User: I want to learn what makes an antibody better against an FeS cluster biogenesis domain-containing protein from unclassified Dehalococcoidia. Here are the sequences, with residues numbered sequentially along each chain.
Target: MINVTEGAKKELERLLTTTVNWPEARLRLIDRGNGVLGMGVDIETPGDEIVEYEGKPVLVIEPRLANNQEGITLDVDETAGIVEIVIIEGARA
Starting antibody Fv, heavy then light chain: VH: EVQLVESGGGLVQPGGSLRLSCAASGYTENADETNWVRQAPGKGLEWVGWIFETSRVTTYAADFKRRFTFSLDTSKSTAYLQMNSLRAEDTAVYYCAKLVLILGKGNYEILVWGQGTLVTVSS VL: DIQMTQSPSSLSASVGDRVTITCSASQDINKYLNWYQQKPGKAPKVLIYFADKLQSGVPSRFSGSGSGTDFTLTISSLQPEDFATYYCQQRYSPLSTFGQGTKVEIK

The predicted pose of the binder on its target:
């Protein structure tokens, strides 16, 4: 189960609106291998798990990835005065 | 930094085929969209289409839909444009461009372009 | 398809001039518009994304404005390196399109 905090949802929505610059775009959580997760740009495909911010889809997760992950949290980090999306793997500790 | 290098351009006769490559380097393992754009000599930019690296969803401008095909080799960080049934009006410099999302920097870079590769369709 | 019309098609200006280029969309595209600069023999370079956001590394003399159907690129004080062709692009539709270009030439 992958958790996405409200702060992360808000930043994902902001990123889609300002930087990705395309109304049908979604961010996509990617398995980069070796236990590393990343973020890409894509559109929804059938079967995706959809994360919304205030009713707007902002992140899509392939069903295999969503079902295979435990204790993963997408959060924001504001250290150094910059808002960043971070991935926290609490359950595997 | 991400760099894109197109290759595979050259001279081809009408009705011929050619495959262009777009090789990425300096790339982190983020999945991004790849755009193809062309420019005929002395003319403006024309969007050909795009492919998304993870979903493999493609969209082509109407003029190219049946003659051009996008594909990817993610193990080589390379996108391909297969062009078939080439016509004189397909003569152009072909560019690839990628939307690059670099997390953790506060400002996300977008749209990196290659240098282009020239395709000439002439008898 | 969404048609993008730039105005003017070309202009002549002197170093130090304020230059304004417009781009009109055939339908509402919200703010899903990019501006590009292209010098002869070179690939295009993004200047502005989402109508008014300055790309990293682009000088602050460049600015963008607009929403809906009418958009403007402004160069507040033209420099010698700014003589180029400028393009707008809509990314609102899955079928993206460019404007025809505006050539900025030295007077």
How does the starting design sit?

Reply: In the model, the heavy chain covers most of the site. In CDR-H2, W50 and F52 pack against target W22, F52 also reaches V41, D42 and I43, and S55 hydrogen-bonds to D42 through both backbone and side chain. In CDR-H3, L99 lies on V20 and V41, L101 on L15, and L103 on M39. The light chain adds Y32, over N21, W22 and P23, plus Y49 and F50 near T17 to T19. All structures here are computed, and so is every verdict on whether a mutation helps, hurts or leaves binding alone; nobody knows whether any of these designs really binds.

User: The first step combines heavy F52D in CDR-H2 with heavy L99Q in CDR-H3. What happens?

Reply: Predicted binding is far weaker, so the starting design remains the best design so far. F52 covered W22, V41, D42 and I43, while L99 covered V20 and V41. The model places neither replacement reliably. One likely factor is that D52 swaps a greasy ring for a negative charge near the target's own acidic D42.

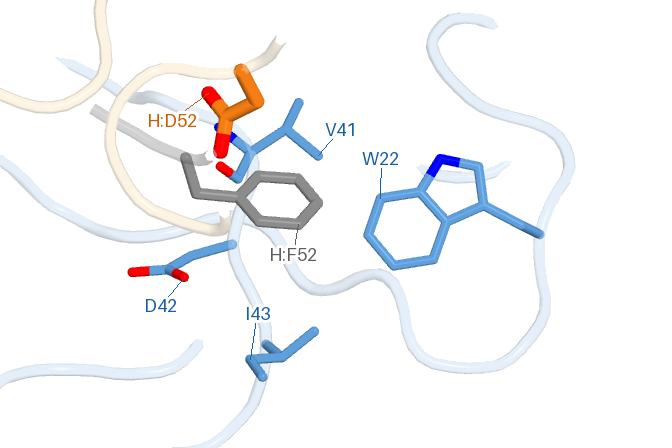
Heavy F52D, with target residues W22, V41, D42 and I43; the old side chain is gray, the new one orange and the target blue. The close-ups each come from a single predicted structure, whose polar contacts are dashed; only those that persist from model to model count as bonds in the text.

User: Next, two CDR-H1 mutations go in together: heavy E29W and heavy N30F. Do the aromatics change anything?

Reply: Predicted binding is about the same, and the best design so far stays. E29 and N30 made only light contact with R32 and I30. W29 now lies against G38 and M39, and F30 against R32. These added contacts bring no predicted gain, and the contacts alone don't say why.

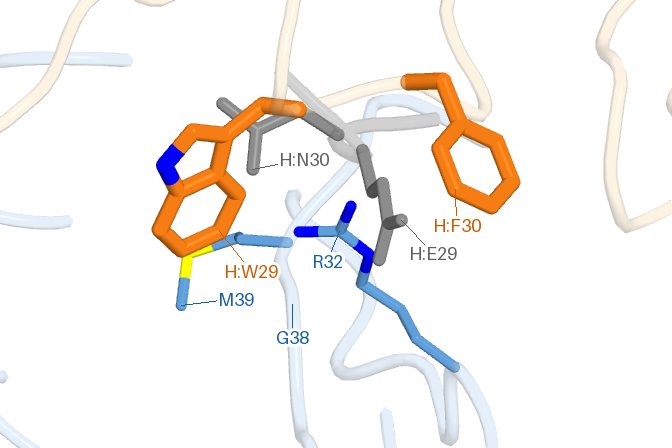
Heavy E29W and N30F, with target residues R32, G38 and M39.

User: What about heavy N30Y in CDR-H1, heavy G104L in CDR-H3 and light R91F in CDR-L3, all at once?

Reply: Predicted binding is weaker, and the mutations are not kept. All three original residues had only slight contact: N30 with I30, G104 with E84, and R91 with V20 through P23. The new side chains have no dependable placement, so the cause stays open. Leucine's bulk in place of a glycine is one possible problem.

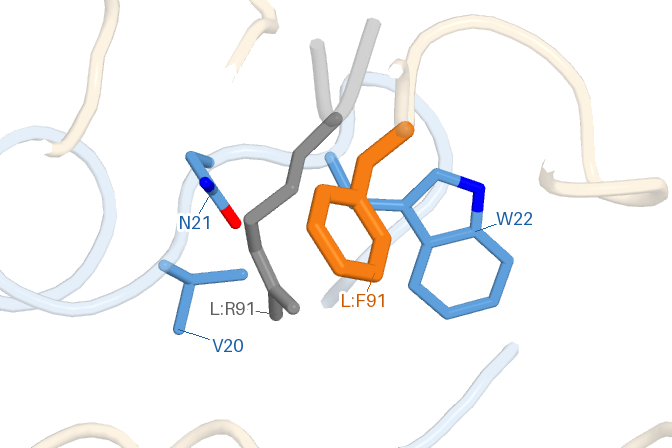
Light R91F, with target residues V20, N21 and W22.

User: Heavy position 52 comes up again, as F52Y, with light F50M in CDR-L2 and light Y92L in CDR-L3. How does that go?

Reply: This combination is predicted to bind more weakly, so it is dropped. F52 had its broad contact from W22 to I43, F50 touched T17, T18 and N21, and Y92 sat on P23. The replacements can't be placed with confidence. Two aromatic rings are lost from the light chain, which may contribute, but no single mutation can be blamed.

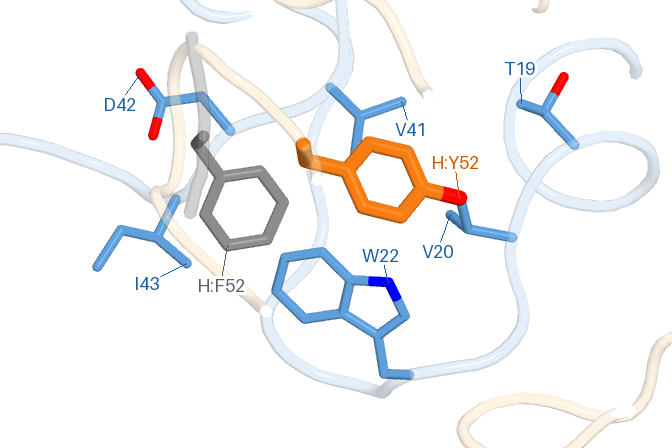
Heavy F52Y, with target residues T19, V20, W22, V41, D42 and I43.

User: Now heavy T54W in CDR-H2 with light Y32V in CDR-L1?

Reply: No real change in predicted binding, and the best design so far stands. T54 touched only R28; W54 also reaches T45 and E62, with hydrogen bonds to D42 from its backbone and to T45. Against that, V32 gives up the tyrosine's packing on N21, W22 and P23, keeping a faint touch on T19. The larger heavy-chain residue and the smaller light-chain one may offset each other.

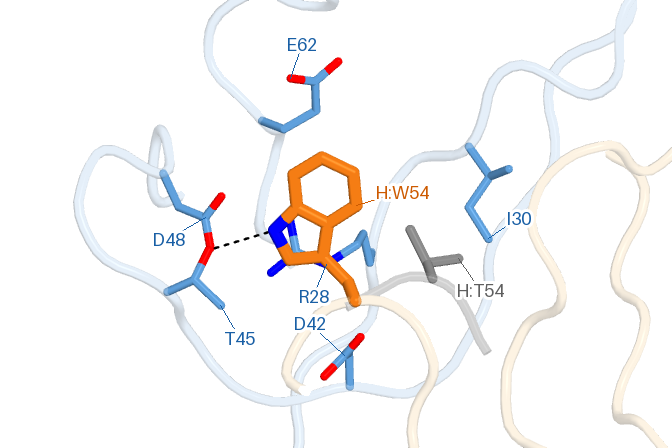
Heavy T54W, with target residues R28, I30, D42, T45, D48 and E62.

User: And heavy T28E in CDR-H1 together with heavy F52H in CDR-H2?

Reply: Predicted binding is weaker, so neither is carried forward. T28 only brushed R32, whereas F52 was a central contact on W22, V41, D42 and I43. Neither new residue is positioned clearly. Histidine is more polar than phenylalanine, which probably suits this mostly nonpolar packing less well, though T28E could also share the cost.

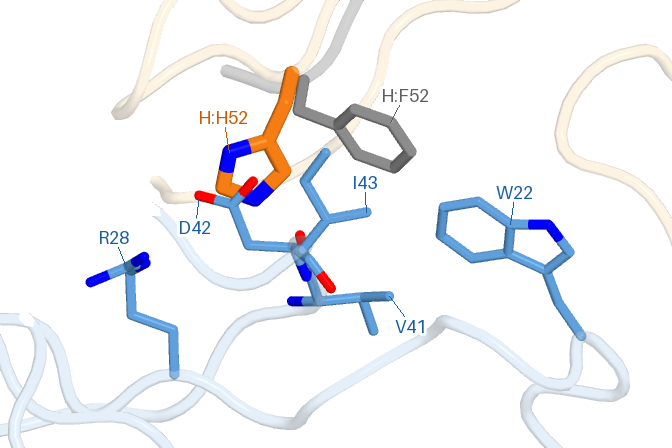
Heavy F52H, with target residues W22, R28, V41, D42 and I43.

User: Then a trio: heavy T54I in CDR-H2, light Y32M in CDR-L1 and light Y92V in CDR-L3?

Reply: The prediction is roughly level with the best design so far, which is kept. I54 still packs against R28 and adds a backbone hydrogen bond to D42. M32 holds V20 and N21 but leaves W22 and P23, and V92 drops P23 for a slight touch on N21. Elsewhere, heavy D32 gains a salt bridge with R32. Gains and losses plausibly balance.

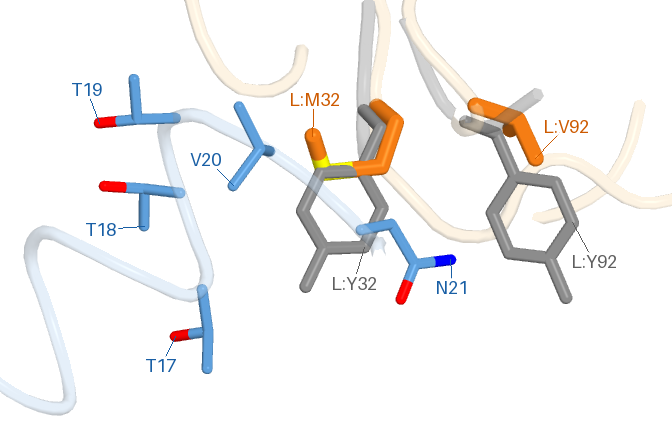
Light Y32M and Y92V, with target residues T17, T18, T19, V20 and N21.

User: What do heavy L99D and heavy I110V, both in CDR-H3, do?

Reply: Predicted binding barely differs, so the best design so far is unchanged. L99 had packed on V20 and V41, and I110 on T19; D99 and V110 hold no lasting contact. F52 also lets go of I43, while G104 gains a backbone-to-backbone hydrogen bond with I85. From the contacts one would expect a loss, so they don't explain the tie.

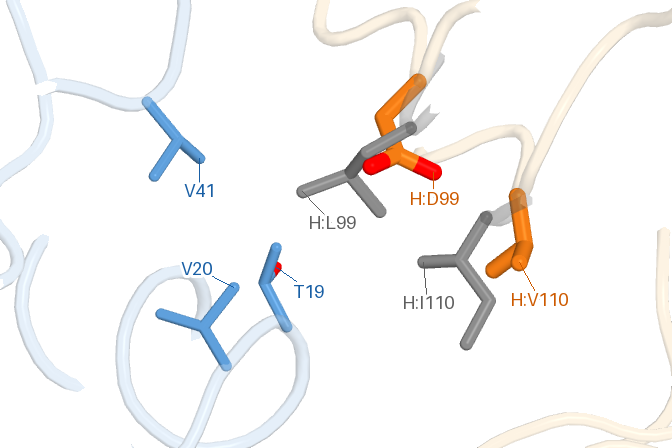
Heavy L99D and I110V, with target residues T19, V20 and V41.

User: Next is heavy S55G in CDR-H2 with light Y92D in CDR-L3. Stronger or weaker?

Reply: Weaker, by prediction, and the pair is set aside. S55 hydrogen-bonded to D42 through backbone and side chain, and Y92 packed on P23. The poses of G55 and D92 are uncertain. Glycine has no side chain to bond with D42, a likely cost, while aspartate lacks the tyrosine's ring.

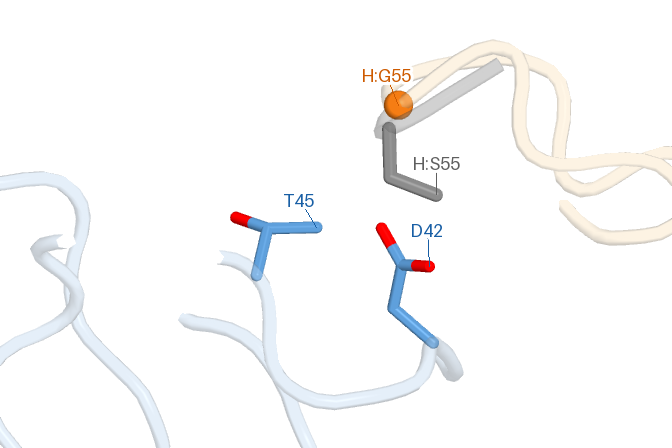
Heavy S55G, with target residues D42 and T45.

User: Suppose position 55 gets a large, positive residue instead: heavy S55R, with heavy T28Y in CDR-H1?

Reply: Predicted binding is weaker again, and the best design so far holds. Arginine's charge might seem a match for D42, but the model can't settle where R55 goes, nor Y28, whose threonine predecessor just grazed R32. Arginine may simply be too big where serine fit, though T28Y could also be responsible.

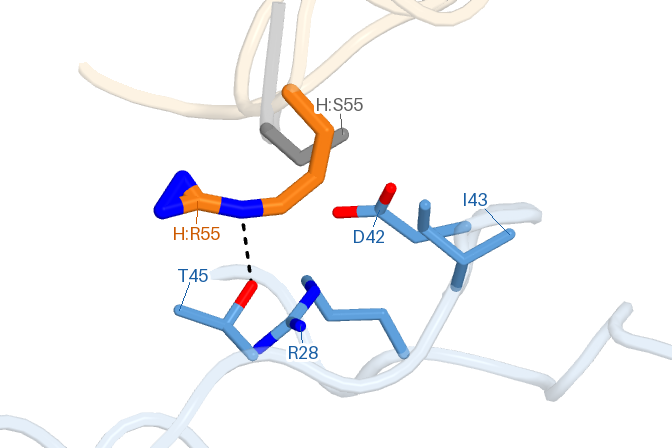
Heavy S55R, with target residues R28, D42, I43 and T45.

User: Now heavy T54Y in CDR-H2 with heavy L101I in CDR-H3?

Reply: Predicted binding is stronger, and this becomes the best design so far. T54 met only R28; Y54 packs on R28, I30 and E62 and hydrogen-bonds to E62. Residue 101 moves from L15 to L27, M39, G40 and V41. E29 also gains a salt bridge with R32, and the N107 side chain hydrogen-bonds to E11 and to the backbone of V83. Tyrosine can both pack and hydrogen-bond, which may help, but the two mutations aren't separated.

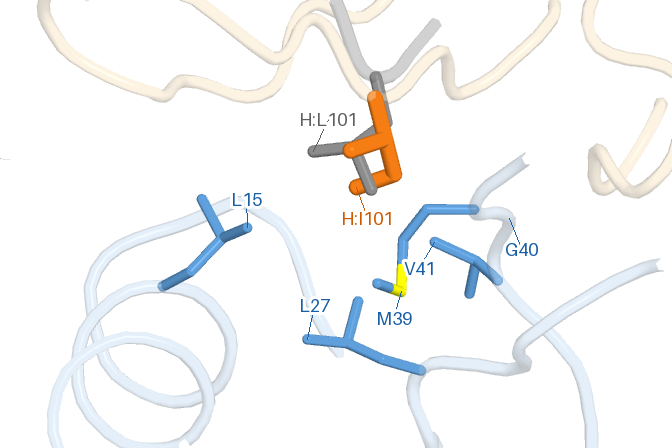
Heavy L101I, with target residues L15, L27, M39, G40 and V41.

User: Building on Y54 and I101, what do heavy K105R and heavy Y108W in CDR-H3 do?

Reply: Predicted binding is far weaker, so both are rejected. K105 had a light touch on E84, which R105 doesn't keep. Y108 had grazed L15, and W108 packs on L15 and I85. Yet the whole pose shifts, losing the E29 salt bridge with R32, I101's contact with L27 and N107's bond to E11. Tryptophan's extra bulk may drive that shift.

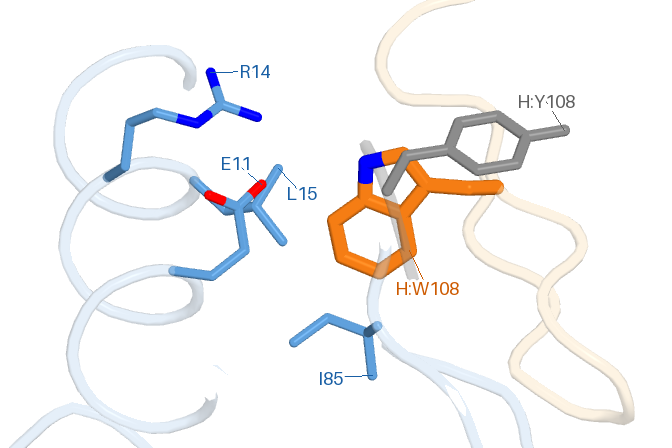
Heavy Y108W, with target residues E11, R14, L15 and I85.

User: And heavy G106L in CDR-H3 with light Y49E, a framework residue beside CDR-L2?

Reply: This pair is predicted to bind more weakly and goes no further. G106 lay lightly by I82 and V83; L106 only skims E11 and R14. Y49 packed on T18 and T19 and hydrogen-bonded to the backbone of T18, but E49 merely grazes the area. The same three contacts of E29, I101 and N107 vanish too. Glutamate has no ring to replace the tyrosine's packing, a probable part of the loss.

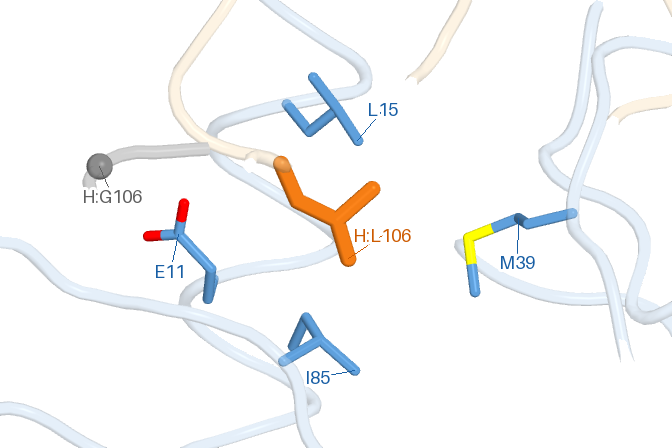
Heavy G106L, with target residues E11, L15, M39 and I85.

User: Next, heavy K105P and heavy E109A, both in CDR-H3?

Reply: Predicted binding is far stronger, and both carry forward in the new best design so far. P105 packs on E84, which K105 only brushed. E109 gives up its hydrogen bond and packing on T19, leaving A109 with slight touches from L15 to V20, and light Y49 loses its bond to T18's backbone. With contacts both won and lost, they don't account for so large a gain.

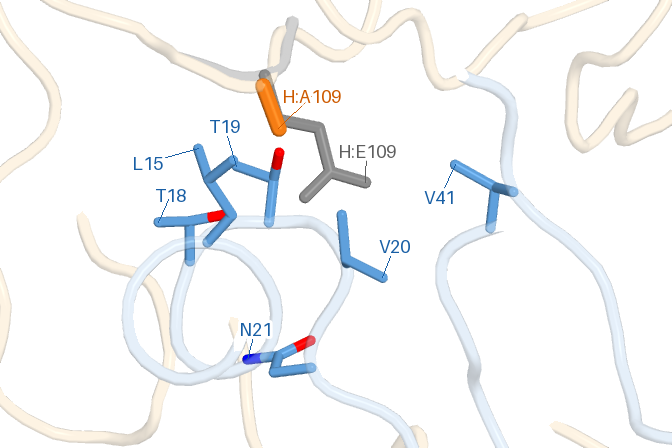
Heavy E109A, with target residues L15, T18, T19, V20, N21 and V41.

User: From there, heavy E29Y in CDR-H1 with heavy L99I and heavy V100I in CDR-H3?

Reply: Predicted binding is stronger, and all three mutations are kept. E29 had packed on R32 and formed a salt bridge with it; Y29 has no steady contact, though T28 now packs on R32. I99 keeps V20 but leaves T19 and V41. Residue 100 makes no steady contact before or after, while L111 picks up T19. The listed contacts don't clearly explain the improvement.

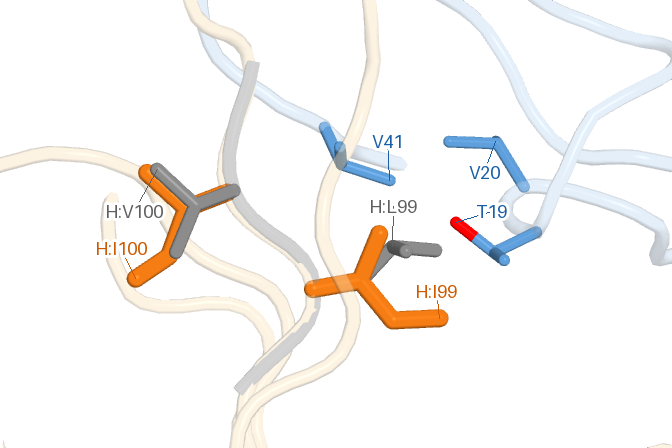
Heavy L99I and V100I, with target residues T19, V20 and V41.

User: Which design is best overall, then, and what does this target want from a binder?

Reply: The best overall is the one from that step, with predicted binding far stronger than the start's. It carries heavy E29Y, T54Y, L99I, V100I, L101I, K105P and E109A, and an unchanged light chain.
Final antibody Fv, heavy then light chain: VH: EVQLVESGGGLVQPGGSLRLSCAASGYTYNADETNWVRQAPGKGLEWVGWIFEYSRVTTYAADFKRRFTFSLDTSKSTAYLQMNSLRAEDTAVYYCAKIIIILGPGNYAILVWGQGTLVTVSS VL: DIQMTQSPSSLSASVGDRVTITCSASQDINKYLNWYQQKPGKAPKVLIYFADKLQSGVPSRFSGSGSGTDFTLTISSLQPEDFATYYCQQRYSPLSTFGQGTKVEIK

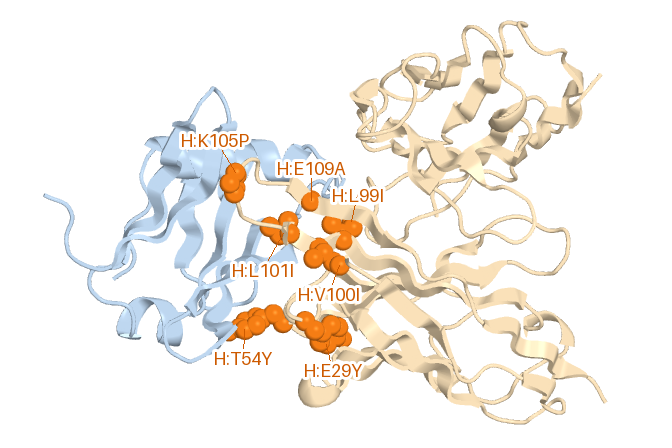
The whole final complex, with the target in pale blue, the binder in pale orange and the side chains that differ from the start as orange spheres.

User: And the lessons?

Reply: The predictions favor a heavy chain that lays nonpolar and aromatic side chains over the target's W22, V41 and M39 region. Keep phenylalanine at heavy 52: aspartate, tyrosine and histidine all came with weaker predictions, though always alongside other mutations. Keep a small serine at 55, where it bonds to D42; glycine and arginine both fared worse, again in company. At 54, tyrosine reaches R28, I30 and E62 and came with a gain, while tryptophan and isoleucine came out level.

In CDR-H3, isoleucine at 101 suits the nonpolar patch of L27, M39 and V41, and N107 offers hydrogen bonds to E11 and V83. Proline at 105 with alanine at 109 is favored as a pair; their separate shares are unknown. Avoid bulk at glycines 104 and 106 and tryptophan at 108, with the same caution about shared blame. Position 99 is less clear, since even aspartate was tolerated in one pairing.

On the light chain, Y32 packs on N21, W22 and P23, yet valine and methionine there cost nothing overall in their combinations. Y92 is best left alone: leucine and aspartate accompanied losses, and valine only a tie. Y49's ring also looks worth keeping beside T18 and T19.